Designing a minibinder for Catonella shikimate kinase

The target is shikimate kinase from Catonella, possibly a single domain of it: MMKNIVLIGFMGSGKTTIGKSLEEKTDMVFVDTDELIEAYEGCKISEIFADKGEAYFRRLENETLKNLLASTDNKVISTGGGIIINQANIPLLKQLGKVFYLRIKPETVLERLEGDKTRPLLIGEDKLVKVEQLMTDRKELYEMAADKTIDTDGLSVSEIVGKILEDFT

The starting binder is: MDDFDFENEEDRDLFLLLFFLFLKEALKKLRKDKKKRKKYRKETRKEIEKYLEKAKGNPFILKIAKNLVRWYNRKVEEILSED

The structures and binding effects described here all come from computation, not measurement.

What happens when binder Leu16 to Phe is combined with Leu17 to Glu? Prediction: the variant is expected to be a much weaker binder, with no reliable bound structure. In the starting design, these first-helix leucines cover a hydrophobic patch, Leu16 against target Tyr40 and Leu17 against target Leu36 and Leu68. Burying a glutamate there is probably costly, though the bulkier phenylalanine may contribute. The starting design remains the parent sequence.

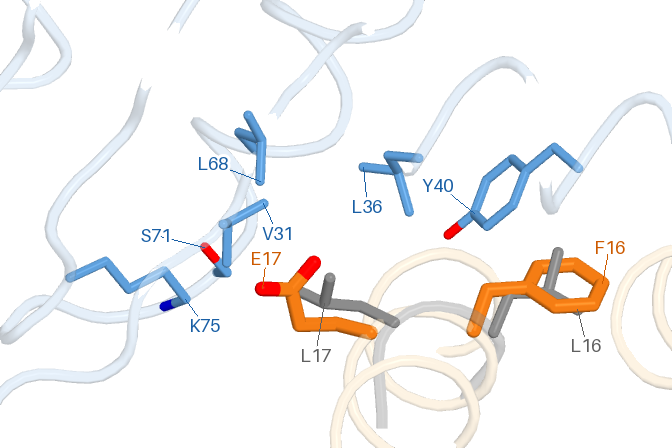
Leu16 to Phe and Leu17 to Glu overlaid on the parent's pose, with old side chains gray, new ones orange and target residues, including Leu36, Tyr40 and Leu68, blue. Here and below, any dashes link polar atoms that lie close in one sampled model; a bond that most other predictions lack is treated as absent in the text.

How does the binder respond to Phe20 to Arg, Lys24 to Asn and Asn67 to Ser? Prediction: the set is strongly deleterious, leaving the placement uncertain. Phe20 rests on target Glu35, Leu36 and Ala39, Lys24 forms a salt bridge with Glu35, and binder Asn67 hydrogen-bonds to the target's Tyr40 backbone. A charge replaces the ring while both polar side chains shorten, so several interactions are at risk together.

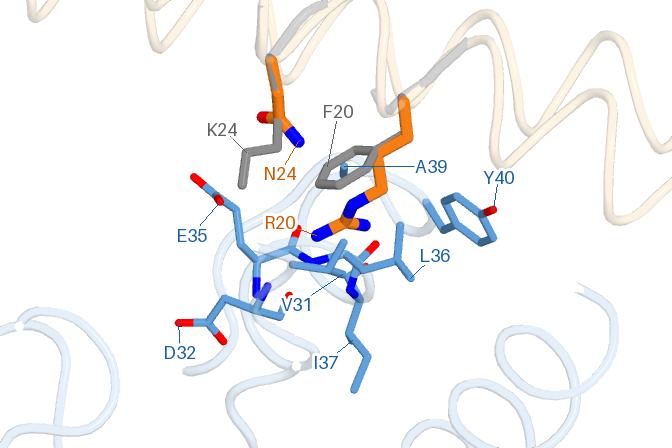
Phe20 to Arg and Lys24 to Asn on the parent's pose, near target Glu35, Leu36 and Ala39.

What about Leu68 to Asp with Arg70 to Asn, in the binder's third helix? Prediction: a far weaker binder is expected, and no dependable complex emerges. Binder Leu68 lies against target Ala39 and Tyr40, whereas Arg70 only grazes target Gly42. Aspartate is the likelier culprit, since a carboxylate gives up water without gaining much from a methyl group or an aromatic face.

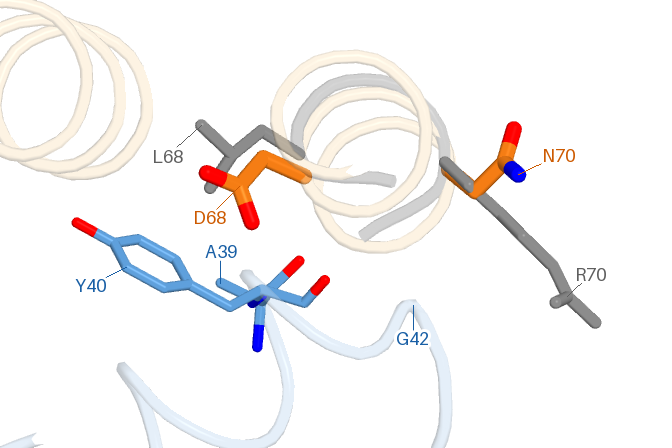
Leu68 to Asp and Arg70 to Asn on the parent's pose, beside target Ala39, Tyr40 and Gly42.

Where do Leu16 to Met, Asn67 to Gln and Arg74 to Tyr lead? Prediction: this variant is expected to bind much more weakly and lacks a credible pose. Binder Asn67 and Arg74 hydrogen-bond to the target backbone at Tyr40 and Gly42, respectively. Such bonds need precise reach, so even glutamine's extra methylene could matter, although the three effects cannot be separated.

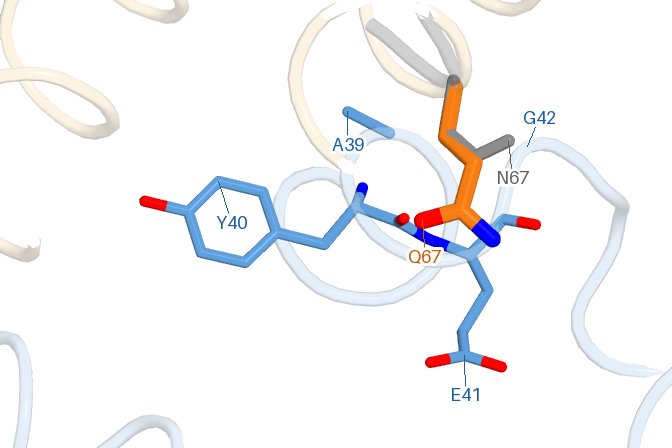
Asn67 to Gln on the parent's pose, next to target Tyr40, Glu41 and Gly42.

What follows from Leu21 to Ile and Trp71 to Arg? Prediction: the pair is highly deleterious, with no trustworthy docking. Binder Leu21 only brushes target Val29 and Val31, but Trp71 spreads over target Glu35, Glu38 and Ala39. Arginine might seem suited to the glutamates, yet their carbon stems and the alanine may be better served by a ring.

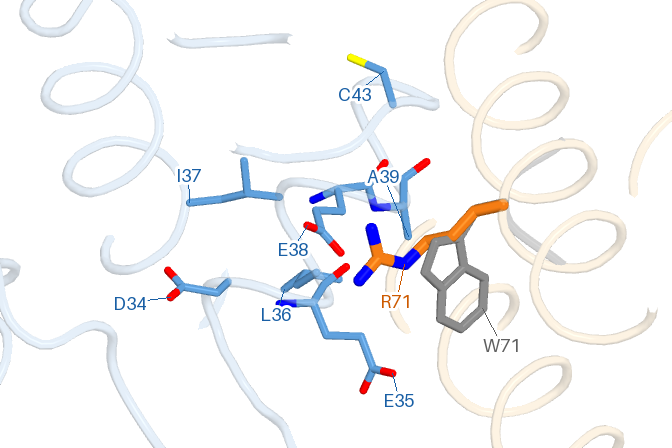
Trp71 to Arg on the parent's pose, facing target Glu35, Glu38 and Ala39.

How do Leu16 to Phe, Arg70 to Gln and Trp71 to Lys fare together? Prediction: binding is expected to be far weaker, and the complex is again unresolved. Once more a flexible cation replaces the binder's ring over target Ala39. That fits a need for ring packing, but phenylalanine beside target Tyr40 offers another explanation.

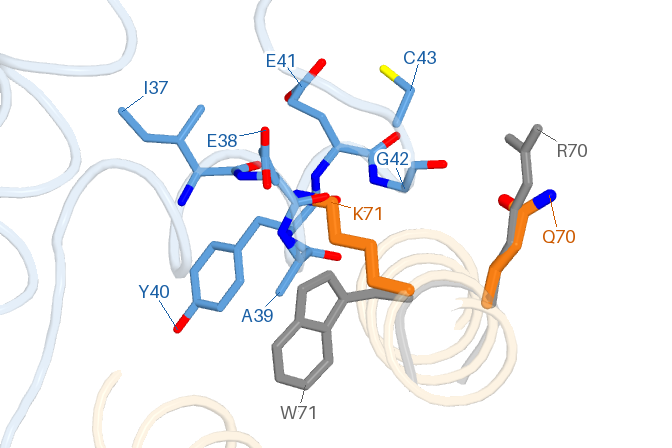
Arg70 to Gln and Trp71 to Lys on the parent's pose, near target Glu38, Ala39 and Gly42.

And Glu10 to Asp with Leu16 to Phe and Arg74 to Leu? Prediction: these mutations are strongly deleterious and yield no convincing bound arrangement. Binder Glu10 hardly reaches target Ala70, but leucine cannot reproduce Arg74's side-chain hydrogen bond to target Gly42. Phe16 has now appeared repeatedly in poor variants, though never alone.

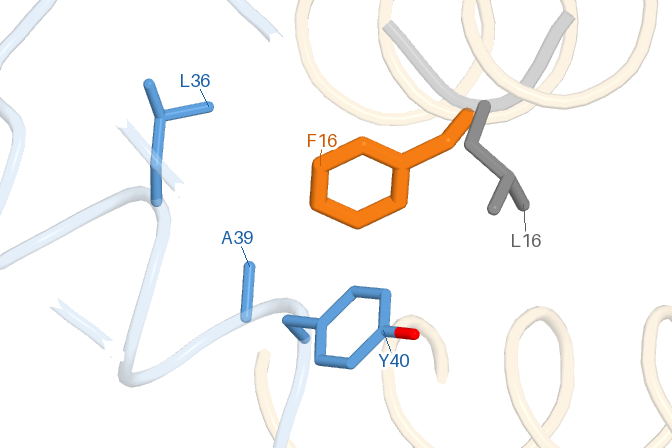
Leu16 to Phe beside target Leu36, Ala39 and Tyr40.

What is the effect of Ile64 to Val with Trp71 to Phe? Prediction: the variant is expected to be a stronger binder, and it becomes the parent sequence. Val64 still meets target Tyr40, while Phe71 keeps target Glu35 and Ala39 but leaves Glu38. The binder shifts, bringing Leu17 against target Asn67, and Lys28 trades its salt bridge with target Glu23 for packing there and a hydrogen bond to the target's Met28 backbone. Some packing by binder Phe20 and Asn67 is lost. Smaller hydrophobic side chains may let the helices settle better.

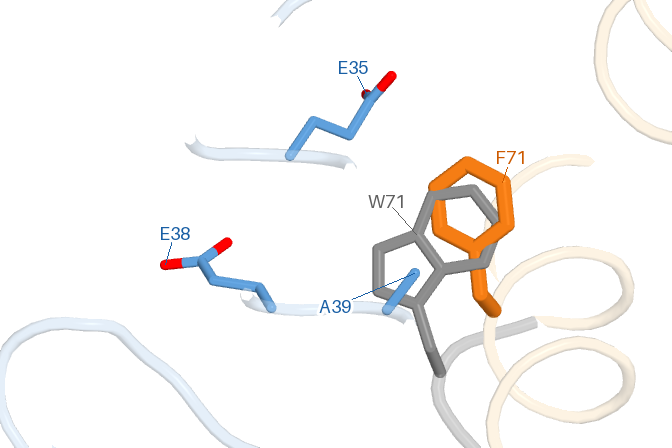
Trp71 to Phe with target Glu35, Glu38 and Ala39.

From this parent, what do Leu21 to Ile, Lys28 to Leu and Phe71 to Leu do? Prediction: they are very deleterious, and the binder has no well-defined position. Leu21 now contacts target Lys75, and isoleucine alters that shape. Leucine at 28 lacks the amine for bonding to the target's Met28 backbone, and leucine at 71 lacks a flat face to lay over target Ala39. Any of these could matter.

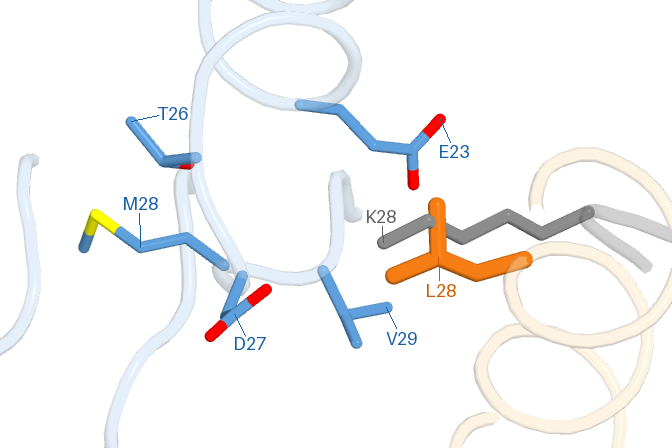
Lys28 to Leu near target Glu23, Thr26 and Met28.

What comes of Phe20 to Tyr with Leu68 to Val? Prediction: the pair is beneficial and is carried forward as the parent sequence. Tyr20 keeps the ring against target Leu36 and Ala39, loses target Val31 and adds a hydrogen bond to target Glu35. Val68 releases target Ala39 but stays on Tyr40. The hydroxyl plausibly helps where hydrophobic surface meets an acid, though valine may share the credit.

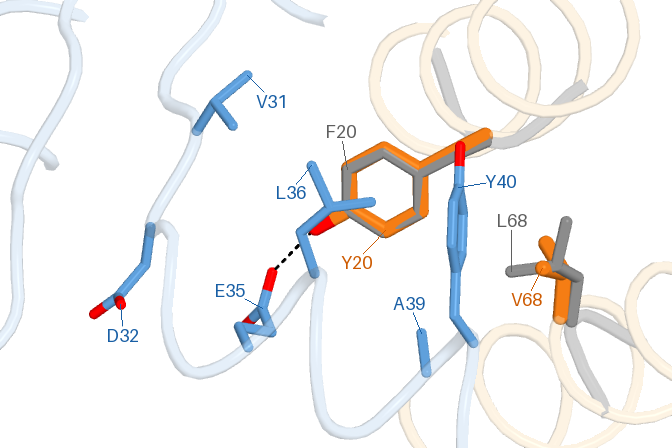
Phe20 to Tyr and Leu68 to Val with target Glu35, Leu36, Ala39 and Tyr40.

How does Tyr20 to Arg behave alongside Lys32 to Arg? Prediction: a much weaker binder is expected, without a reliable pose. Binder Lys32 has no persistent target contact, so suspicion falls on position 20. Arginine could in principle pair with target Glu35, but is probably a poor cover for target Leu36 and Ala39.

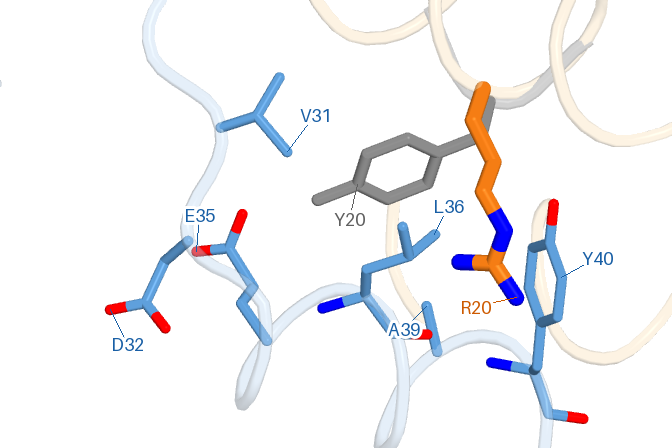
Tyr20 to Arg on the parent's pose, near target Glu35, Leu36 and Ala39.

What if Tyr20 to Trp is paired with Val64 to Ile? Prediction: the combination is severely deleterious, and no binding mode stands out. Isoleucine restores the binder's original residue beside target Tyr40. Tryptophan stays aromatic, but is wider than tyrosine and lacks the hydroxyl that reaches target Glu35, so it may fit badly.

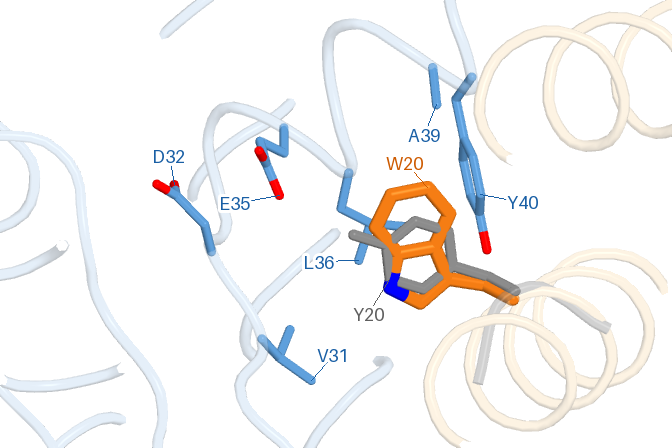
Tyr20 to Trp among target Val31, Glu35, Leu36 and Ala39.

What results from Leu17 to Tyr, Tyr20 to Trp and Leu21 to Val? Prediction: this variant is expected to be far weaker, with its placement in doubt. In the parent, binder Leu17 nestles against target Asn67, Leu68 and Ser71, while Leu21 makes only glancing contact. Enlarging both 17 and 20, about a helical turn apart, could crowd the interface.

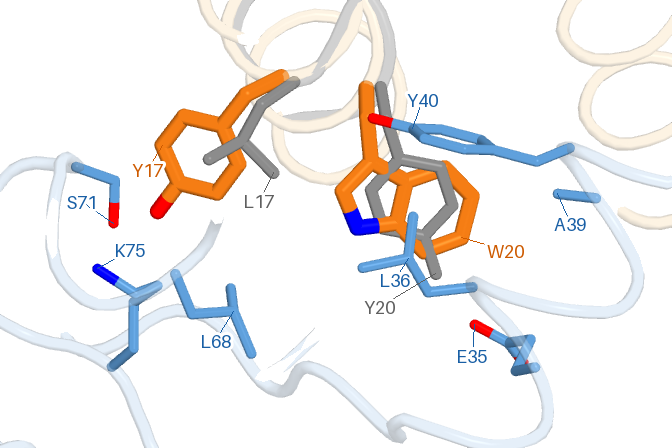
Leu17 to Tyr and Tyr20 to Trp on the parent's pose, near target Leu36, Tyr40 and Leu68.

How about Tyr20 to Ile with Lys24 to Ser? Prediction: the mutations are strongly deleterious, giving no credible complex. Both original binder residues engage target Glu35, one by a hydrogen bond and the other by a salt bridge. Isoleucine has no polar group and serine is short and uncharged, so that glutamate probably loses both partners.

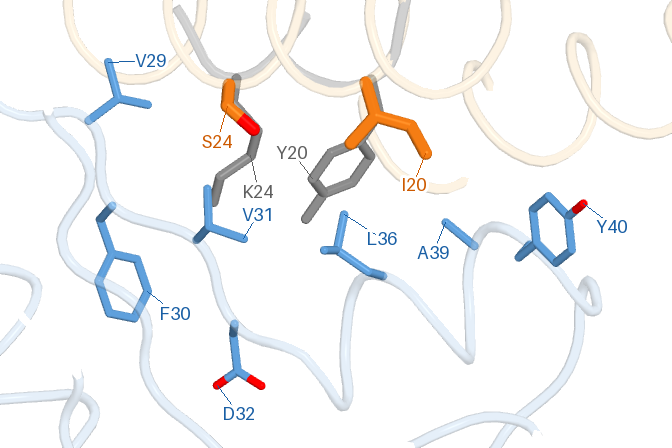
Tyr20 to Ile and Lys24 to Ser near target Phe30, Val31, Leu36 and Ala39.

What does Lys32 to Arg do together with Val64 to Ile? Prediction: the pair is roughly neutral, and the parent sequence is retained. Ile64 contacts target Tyr40 as valine does. Arg32 gains hydrogen bonds to the target backbone at Glu23, Glu24 and Thr26, yet these bring no net benefit, perhaps because water competes at the interface edge. Since both mutations are tolerated here, their earlier poor showings probably reflect the accompanying Arg20 and Trp20.

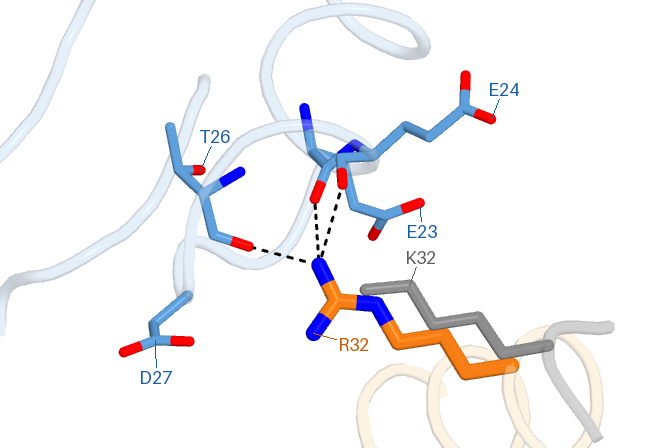
Lys32 to Arg beside target Glu23, Glu24 and Thr26.

What happens with Leu16 to Val and Phe71 to Gln? Prediction: the variant is expected to be a much weaker binder, although it still docks. Val16 remains on target Tyr40, and Gln71 exchanges packing on target Glu35 and Ala39 for a hydrogen bond to the Glu35 backbone. Binder Tyr20 leaves Ala39 for target Val31 and Asp32, while Leu17 gains target Leu36 but loses its backbone bond to Tyr40. The new contacts apparently cannot make up for uncovering Ala39, though valine's lower helix propensity may also count.

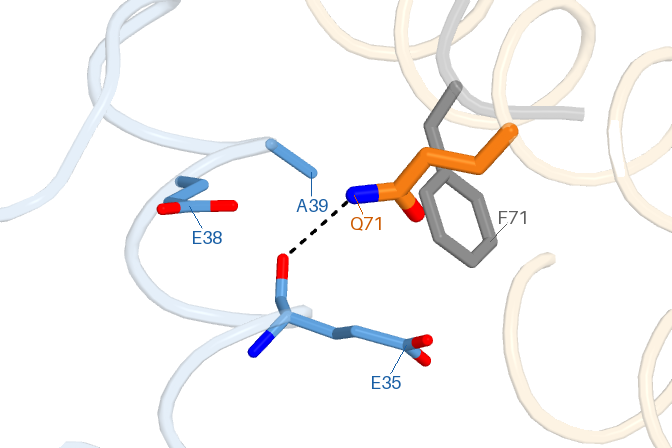
Phe71 to Gln with target Glu35, Glu38 and Ala39.

How does the binder take Leu17 to Phe, Asn67 to Trp and Val68 to Ala? Prediction: the set is highly deleterious and leaves no dependable pose. Phenylalanine may crowd target Leu68, tryptophan is unlikely to preserve binder Asn67's bond to the target's Tyr40 backbone, and alanine offers that tyrosine little to lean on. Their separate contributions are unknown.

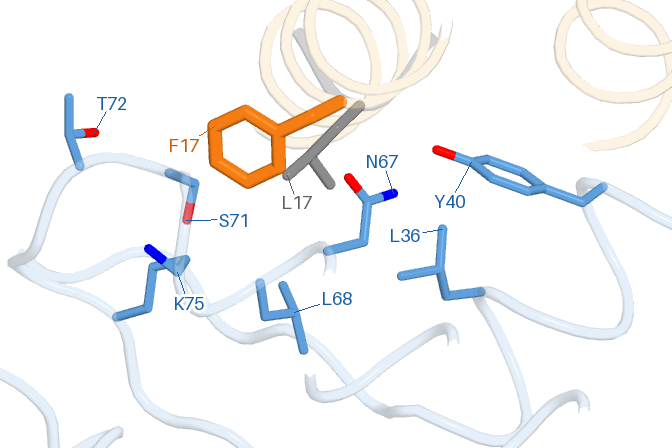
Leu17 to Phe on the parent's pose, near target Leu36, Asn67, Leu68 and Ser71.

What do Glu10 to Lys, Leu14 to Met and Glu25 to Lys bring? Prediction: a stronger binder is expected, and this variant becomes the parent sequence. Met14 settles on target Ala70, which leucine only skims. Lys25 lies along target Val29 and forms a salt bridge with target Asp73, an acid that glutamate would tend to repel. Binder Lys28 adds a hydrogen bond to the target's Glu23 backbone, while Leu17 loses target Ser71. Lys10 has no lasting contact, though its charge may suit this acidic surface. No mutation can be credited individually.

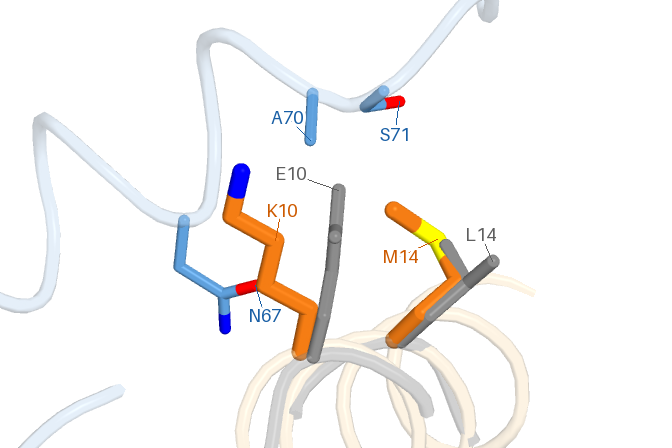
Leu14 to Met and Glu10 to Lys with target Asn67, Ala70 and Ser71.

That variant is the best overall, with a confidently modelled interface and far stronger predicted binding than the starting design: MDDFDFENEKDRDMFLLLFYLFLKKALKKLRKDKKKRKKYRKETRKEIEKYLEKAKGNPFILKVAKNVVRFYNRKVEEILSED

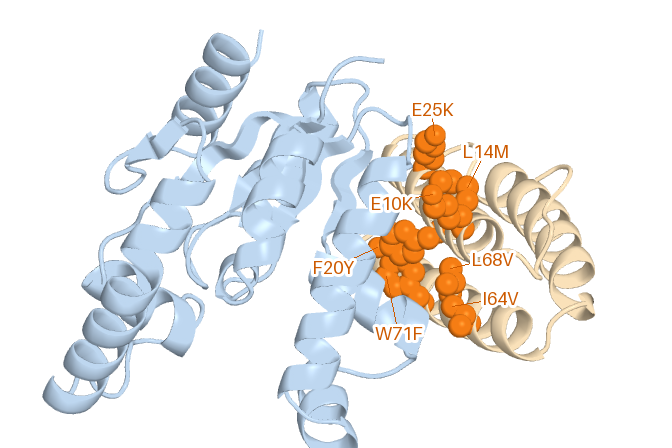
The final complex, with the target pale blue, the binder pale orange and side chains that differ from the start as orange spheres.

The predictions favor a binder that covers target Leu36, Ala39 and Tyr40 with closely fitted hydrophobic side chains. In this design, that means leucines at binder positions 16 and 17, compact aliphatic residues at 64 and 68, tyrosine at 20 and phenylalanine at 71. The two rings share target Ala39, and Tyr20 also hydrogen-bonds to target Glu35.

Around that center, the predictions favor polar groups with enough reach. Binder Asn67 bonds to the target's Tyr40 backbone, and Lys28 to the backbone around target Met28. Binder Lys24 and Lys75 pair with target Glu35, and Lys25 with target Asp73, while Met14 extends the packing to target Ala70.

They disfavor charges at binder positions 17, 20, 68 and 71, aromatics at 16 and 17, tryptophan at 20, and loss of the ring at 20 or 71. Extra hydrogen bonds alone do not guarantee a predicted gain. Because every variant combines mutations, these preferences are inferences from patterns, firmest at positions 20 and 71.